# Editing a minibinder against an antitoxin SocA-like Panacea domain

The target is a bacterial antitoxin SocA-like Panacea domain-containing protein.

Target sequence: MVSVIDVASYILQQRGSMTTMKLQKLCYYSQAWNLAWDEKPLFHEPIQAWANGPVVYALFERHRGKFVVEQDDIAGNPEALDCDARETIDAVLDAYGHLTGQQLSDITHSERPWKVARGEVSEGEYCSEAIDLDIMQDYYGGLDSAAAS

Starting binder: MKKESEKLIESLFGKLFEGYFYPDEESKKMRKKLKEILENKEKFENLDKEIVEKYKDAFEEFKEFLENFIKINPEEKEEAEKVYELVDKILK

Every structure and binding outcome here is predicted; none has been measured.

## Tyrosine in place of Lys54

The binder's Lys54, on helix 3, forms a salt bridge with the target's Glu70. Tyrosine here is predicted to strengthen binding, and this variant becomes the working design. It hydrogen-bonds to target Glu70 and Ser17 and rests against Ser17 and Val68. The ring probably adds buried surface while preserving a polar link to the glutamate.

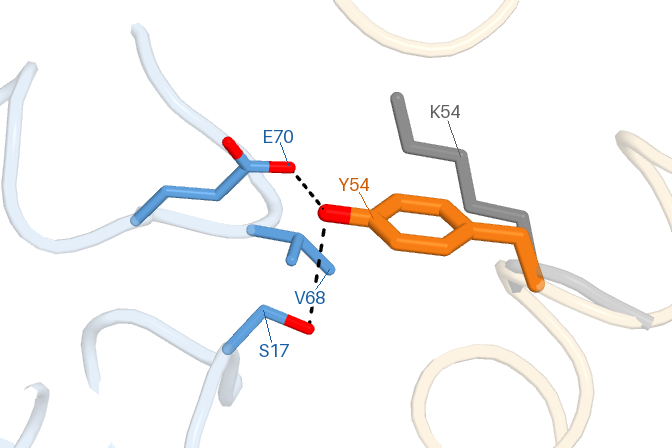
Tyrosine (orange) in place of Lys54 (gray), with target Ser17, Val68 and Glu70 in blue. Only one of the repeated predictions is pictured each time, with dashes for its possible hydrogen bonds; only those that persist from model to model count as bonds in the text.

## Methionine in place of Phe21

Binder Phe21, late in helix 1, sits against the target's Trp50, Val55 and His63. Methionine is predicted to be neutral and is not kept. It lies against the target's own Met21, and its backbone hydrogen-bonds to target Asn52, which may compensate for the lost aromatic packing.

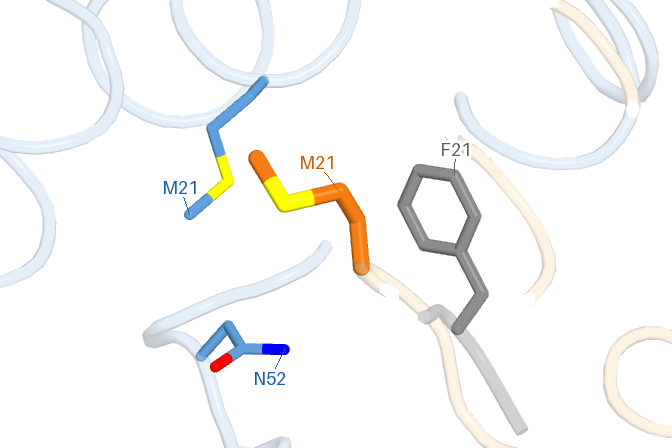
Methionine in place of Phe21 near target Met21 and Asn52, with the old binder superposed on the new pose.

## Arginine in place of Lys15

Lys15 of binder helix 1 only grazes the target's Gly65. With arginine, predicted binding is essentially unchanged, so lysine stays. The new side chain makes the same marginal contact and carries the same charge, which likely explains the indifference.

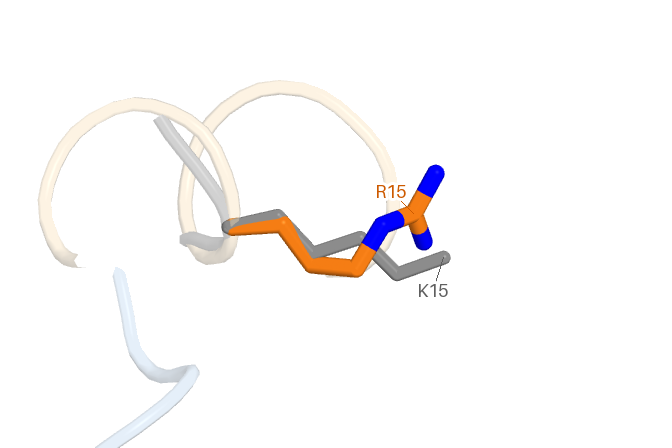
Arginine in place of Lys15, with no target residue near enough to show.

## Leucine in place of Glu10

From helix 1, binder Glu10 hydrogen-bonds to the backbone of target Phe67 and Val68 and leans on Phe67. Leucine brings a large predicted loss and is dropped. It finds no stable contact, and the neighboring binder Ile9 also leaves target Phe67. A hydrocarbon side chain cannot accept hydrogen bonds, so the edit probably removes an anchor on this target loop.

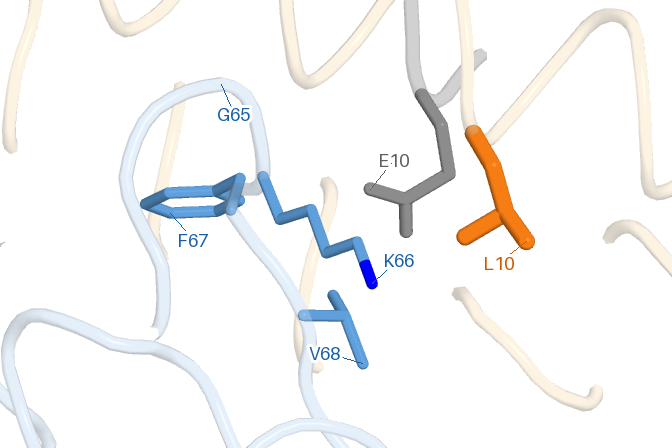
Leucine in place of Glu10, beside target Gly65, Lys66, Phe67 and Val68.

## Valine in place of Gly14, alanine in place of Phe65

Binder Gly14, in helix 1, brushes target Gly65, Lys66 and Phe67, while binder Phe65, in helix 3, just reaches target Asn52 and Gln102. Together the edits are predicted to be strongly deleterious, and neither is retained. Valine presses on those same loop residues, alanine only skims Gln102, and the pose shifts, costing binder Glu10 its bond to target Val68. Glycine may allow a close approach that valine obstructs, though removing the phenyl ring could also contribute.

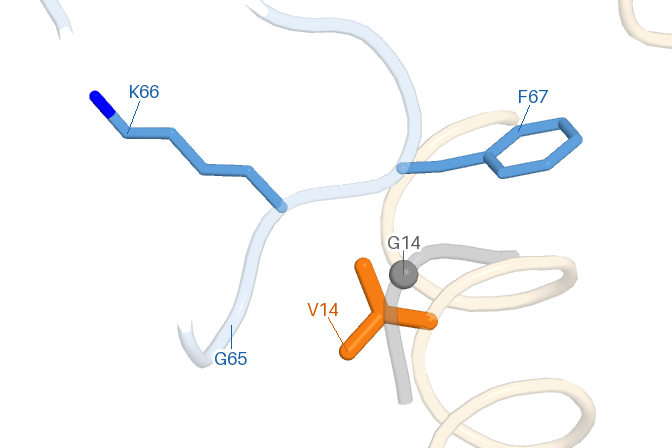
Valine in place of Gly14, with target Gly65, Lys66 and Phe67.

## Tryptophan in place of Glu10, tyrosine in place of Phe21, leucine in place of Asp24

Binder Glu10 holds the target backbone at Phe67 and Val68, and binder Phe21 meets target Trp50, Val55 and His63. Asp24, in the binder loop after helix 1, bonds to the backbone of target Tyr126. This variant is predicted to weaken binding greatly and is set aside. On the target, tryptophan now touches Val68, tyrosine keeps the old ring's partners and hydrogen-bonds to Thr20, and leucine meets Gly124 and Glu125. Losing the glutamate's bonds is a plausible cause, although the edits are not separated here.

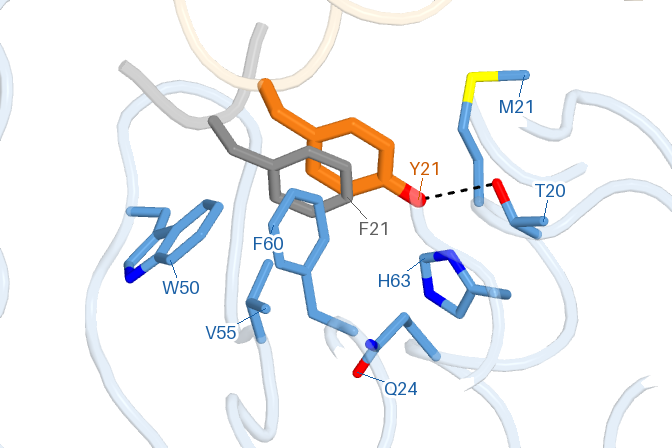
Tyrosine in place of Phe21, among target residues including Thr20, Trp50, Val55, Phe60 and His63.

## Methionine in place of Phe21, lysine in place of Pro23

Binder Phe21 occupies the patch around target Trp50, and Pro23 in the binder's loop lies against target Ala51, Glu125 and Tyr126. The pair gives neither a predicted gain nor a loss, and the working design stands. Methionine contacts target Asn52, as does binder Phe65, while lysine scarcely reaches target Gly124. This region seems able to rearrange at little cost.

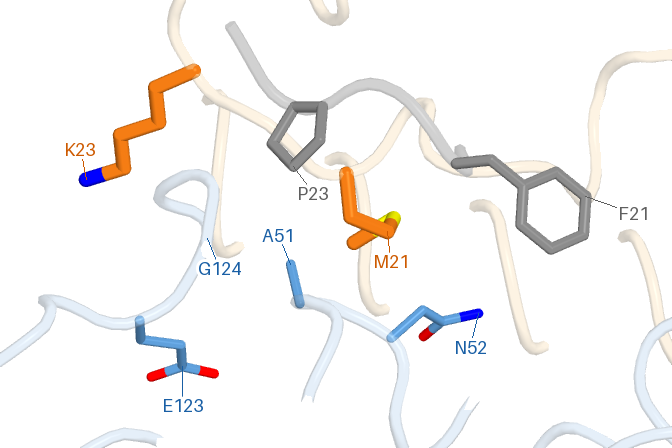
Methionine in place of Phe21 and lysine in place of Pro23, old binder superposed, with target Ala51, Asn52, Glu123 and Gly124.

## Proline in place of Asp24

The binder's loop residue Asp24 touches target Tyr126 and hydrogen-bonds to its backbone. Proline is predicted to be neutral and is not adopted. It has no lasting target contact, but binder Glu18 gains target Arg64 and Gly65, and binder Tyr22 gains target Phe60. Either the aspartate's bond is worth little or these contacts offset it.

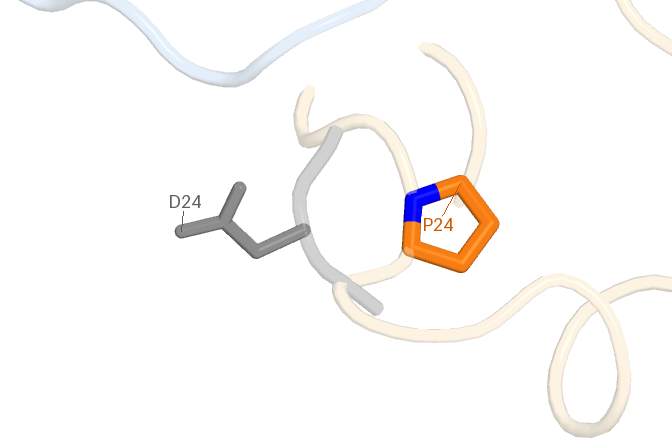
Proline in place of Asp24, old binder superposed, with no target residue close enough to draw.

## Aspartate in place of Glu10, tyrosines in place of Phe13 and Phe59

Binder Glu10 and Phe13 on helix 1 and Phe59 on helix 3 all touch the target's Phe67, with the glutamate also bonding to the backbone there. The predicted loss is large, and the variant is discarded. Aspartate makes no steady contact; binder Tyr13 still meets target Phe67, but Tyr59 hardly does. Aspartate is probably too short to reach the backbone, and the added hydroxyls may also suit this nonpolar cluster poorly.

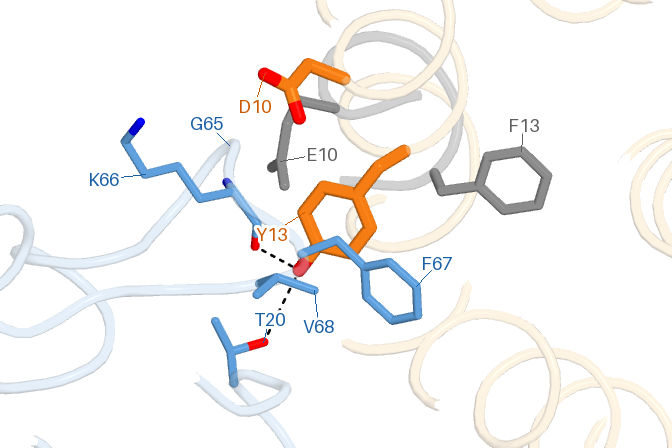
Aspartate in place of Glu10 and tyrosine in place of Phe13, with target Thr20 and Gly65 through Val68.

## Asparagine in place of Tyr20, tryptophan in place of Phe59

Tyr20 on binder helix 1 contacts target Met21 and Asn52, and binder Phe59 contacts target Phe67. Predicted binding holds about level, so neither edit is carried forward. Asparagine meets target Trp50 and Tyr126 and bonds to the backbone of Cys127, while tryptophan stays on Phe67. Apparently the larger aromatic fits, and the asparagine trades comparable contacts.

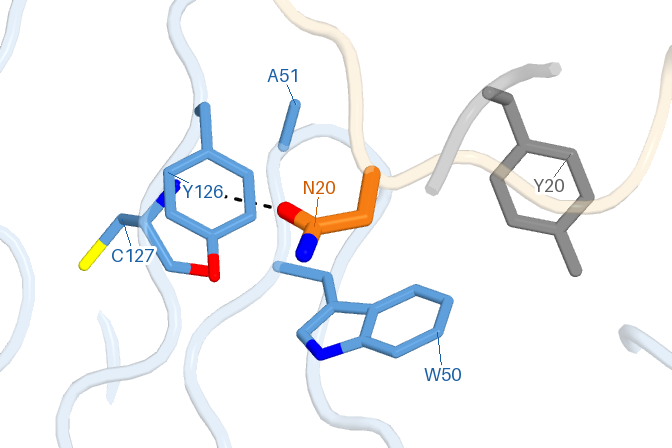
Asparagine in place of Tyr20, old binder superposed, with target Trp50, Ala51, Tyr126 and Cys127.

## Isoleucine in place of Phe21

Binder Phe21 has its ring against target Trp50, Val55 and His63. Isoleucine is predicted to make little difference, and phenylalanine remains. Like the lone methionine edit, it shifts to target Met21 and makes a backbone hydrogen bond to target Asn52. Binder Tyr22 also bonds to target Thr20, again suggesting an alternative arrangement of similar worth.

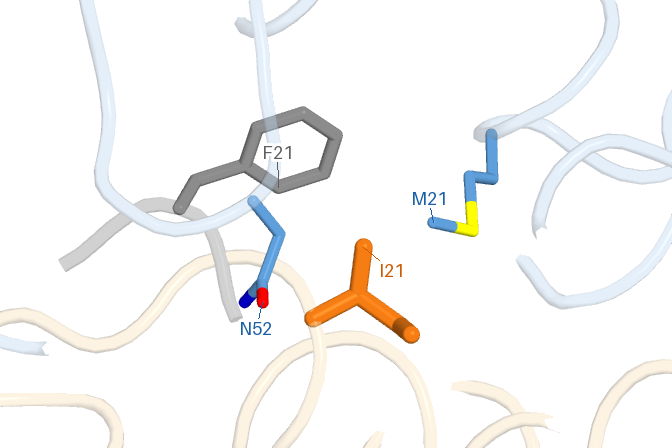
Isoleucine in place of Phe21, old binder superposed, with target Met21 and Asn52.

## Arginines in place of Glu26 and Ala58

The binder's loop residue Glu26 has no regular target partner, whereas its Ala58, on helix 3, abuts target Phe67. The arginines are predicted to be severely deleterious and are rejected. The complex cannot be modelled reliably, so there are no new contacts to interpret. A long, charged side chain at position 58 could well crowd target Phe67, but the charge reversal at position 26 cannot be excluded.

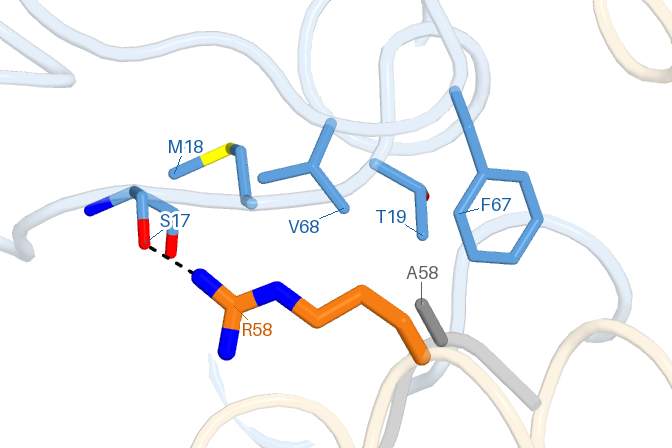
Arginine in place of Ala58, with target Ser17, Met18, Thr19, Phe67 and Val68.

## Isoleucine in place of Tyr22, asparagine in place of Pro23, arginine in place of Lys71

Binder Tyr22, ending helix 1, touches target Tyr126, and binder Pro23 touches target Ala51, Glu125 and Tyr126. Lys71 on binder helix 3 has no steady partner. The combination is predicted to be neutral, leaving the working design as it is. On the target, isoleucine finds Phe60, asparagine keeps Ala51, and arginine forms a salt bridge with Glu123. These gains may simply balance the packing lost around Tyr126.

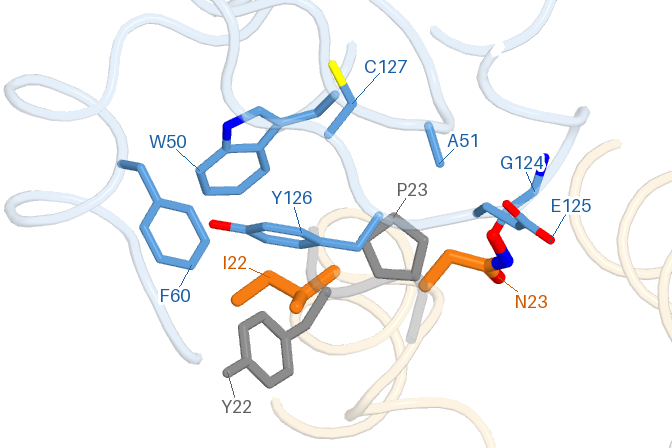
Isoleucine in place of Tyr22 and asparagine in place of Pro23, with target Trp50, Ala51, Phe60 and Gly124 through Cys127.

## Arginine in place of Glu10, tryptophan in place of Phe62, asparagine in place of Phe65

Binder Glu10 bonds to the backbone of target Phe67 and Val68. On binder helix 3, Phe62 touches target Phe67, and Phe65 skims target Asn52 and Gln102. Binding is predicted to weaken sharply, and the edits are dropped. Arginine bonds to the target's Val68 backbone and pairs with its Asp73, but tryptophan and binder Ile9 lose target Phe67, and asparagine stays peripheral. The new salt bridge probably cannot make up for a looser hold on Phe67.

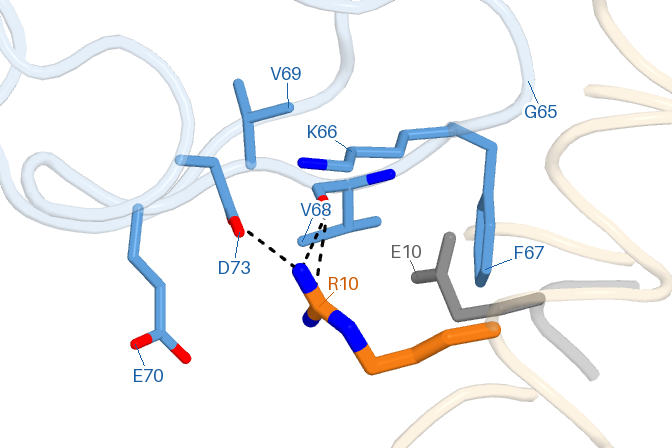
Arginine in place of Glu10, with target Gly65 through Glu70 and Asp73.

## Asparagine in place of Pro23, serine in place of Asp24, arginine in place of Lys71

In the binder loop, Pro23 rests on target Ala51, Glu125 and Tyr126, and Asp24 bonds to that tyrosine's backbone; binder Lys71 is unengaged. The result is a predicted gain, and all three edits enter the working design. Arginine pairs with target Glu123, asparagine only brushes target Glu125 and Tyr126, and serine has no stable contact. The asparagine and the salt bridge also appeared in a neutral variant, so the difference presumably involves adding serine or retaining binder Tyr22. The contacts do not settle which.

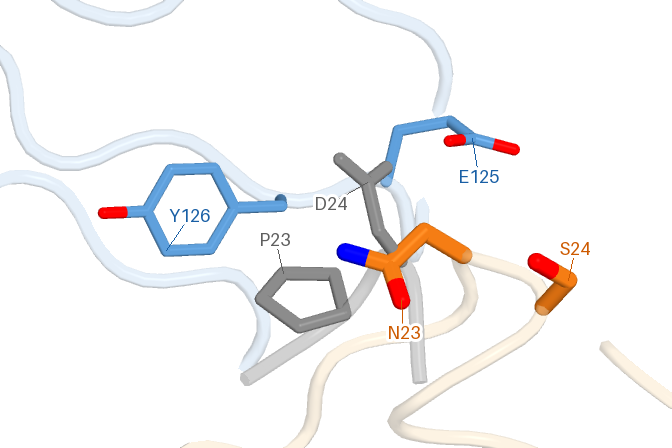
Asparagine in place of Pro23 and serine in place of Asp24, old binder superposed, with target Glu125 and Tyr126.

## Leucine in place of Phe17, lysine in place of Glu25

Phe17 on binder helix 1 contacts target Thr19, Met21 and Phe67, while Glu25 in the binder loop has no consistent contact. These edits are predicted to be beneficial, and both are kept. Leucine retains only target Phe67. Lysine lies along target Gly124 and Glu125, with a backbone-to-backbone hydrogen bond to the former and a salt bridge to the latter. Binder Tyr20 also gains target Met21, Asn52 and Gln102. Positive charge likely suits the acidic target loop, though the smaller leucine may also help the helix settle.

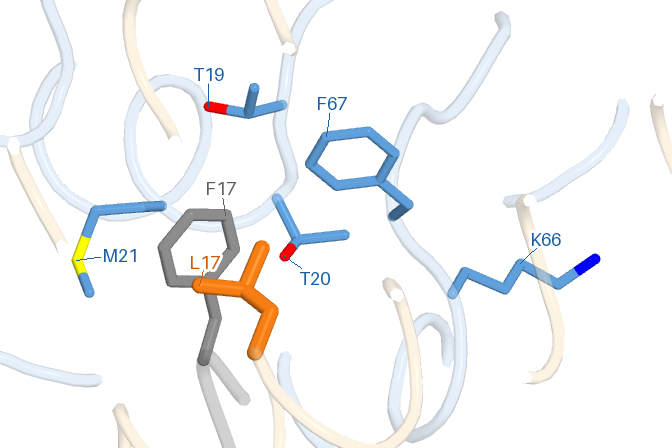
Leucine in place of Phe17, with target Thr19, Thr20, Met21, Lys66 and Phe67.

## The resulting design and what the target favors

The best design carries Leu17, Asn23, Ser24, Lys25, Tyr54 and Arg71. It is predicted to bind far more strongly than the starting binder, through a confidently modelled interface.

Final binder: MKKESEKLIESLFGKLLEGYFYNSKESKKMRKKLKEILENKEKFENLDKEIVEYYKDAFEEFKEFLENFIRINPEEKEEAEKVYELVDKILK

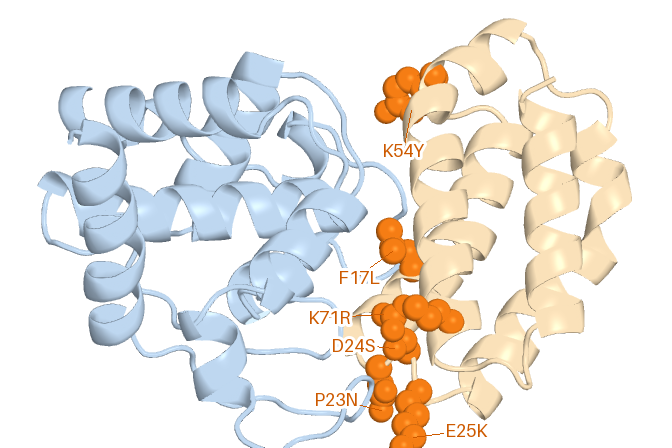
The final complex, with the target pale blue, the binder pale orange and side chains that differ from the start as orange spheres.

The predictions favor enclosing the target's Phe67 with largely nonpolar side chains, here binder Ile9, Phe13, Leu17, Tyr55, Ala58, Phe59 and Phe62, while binder Glu10 hydrogen-bonds to the adjoining backbone. Every variant replacing that glutamate shows a large predicted loss, although only leucine is tried alone. Bulk at binder positions 14 and 58, added hydroxyls at 13 and 59, and replacement of Phe62 or Phe65 also look best avoided, on the evidence of combined edits.

Around this core, the predictions favor tyrosine at binder position 54, against target Ser17, Val68 and Glu70. Binder Glu61 and Glu64 hydrogen-bond to target Thr19 and Thr100, but go untested. Binder position 21 accepts several hydrophobic side chains, and the loop after it tolerates change. Finally, the favored combinations present positive charge, from binder Lys25 and Arg71, to the target's Glu125 and Glu123.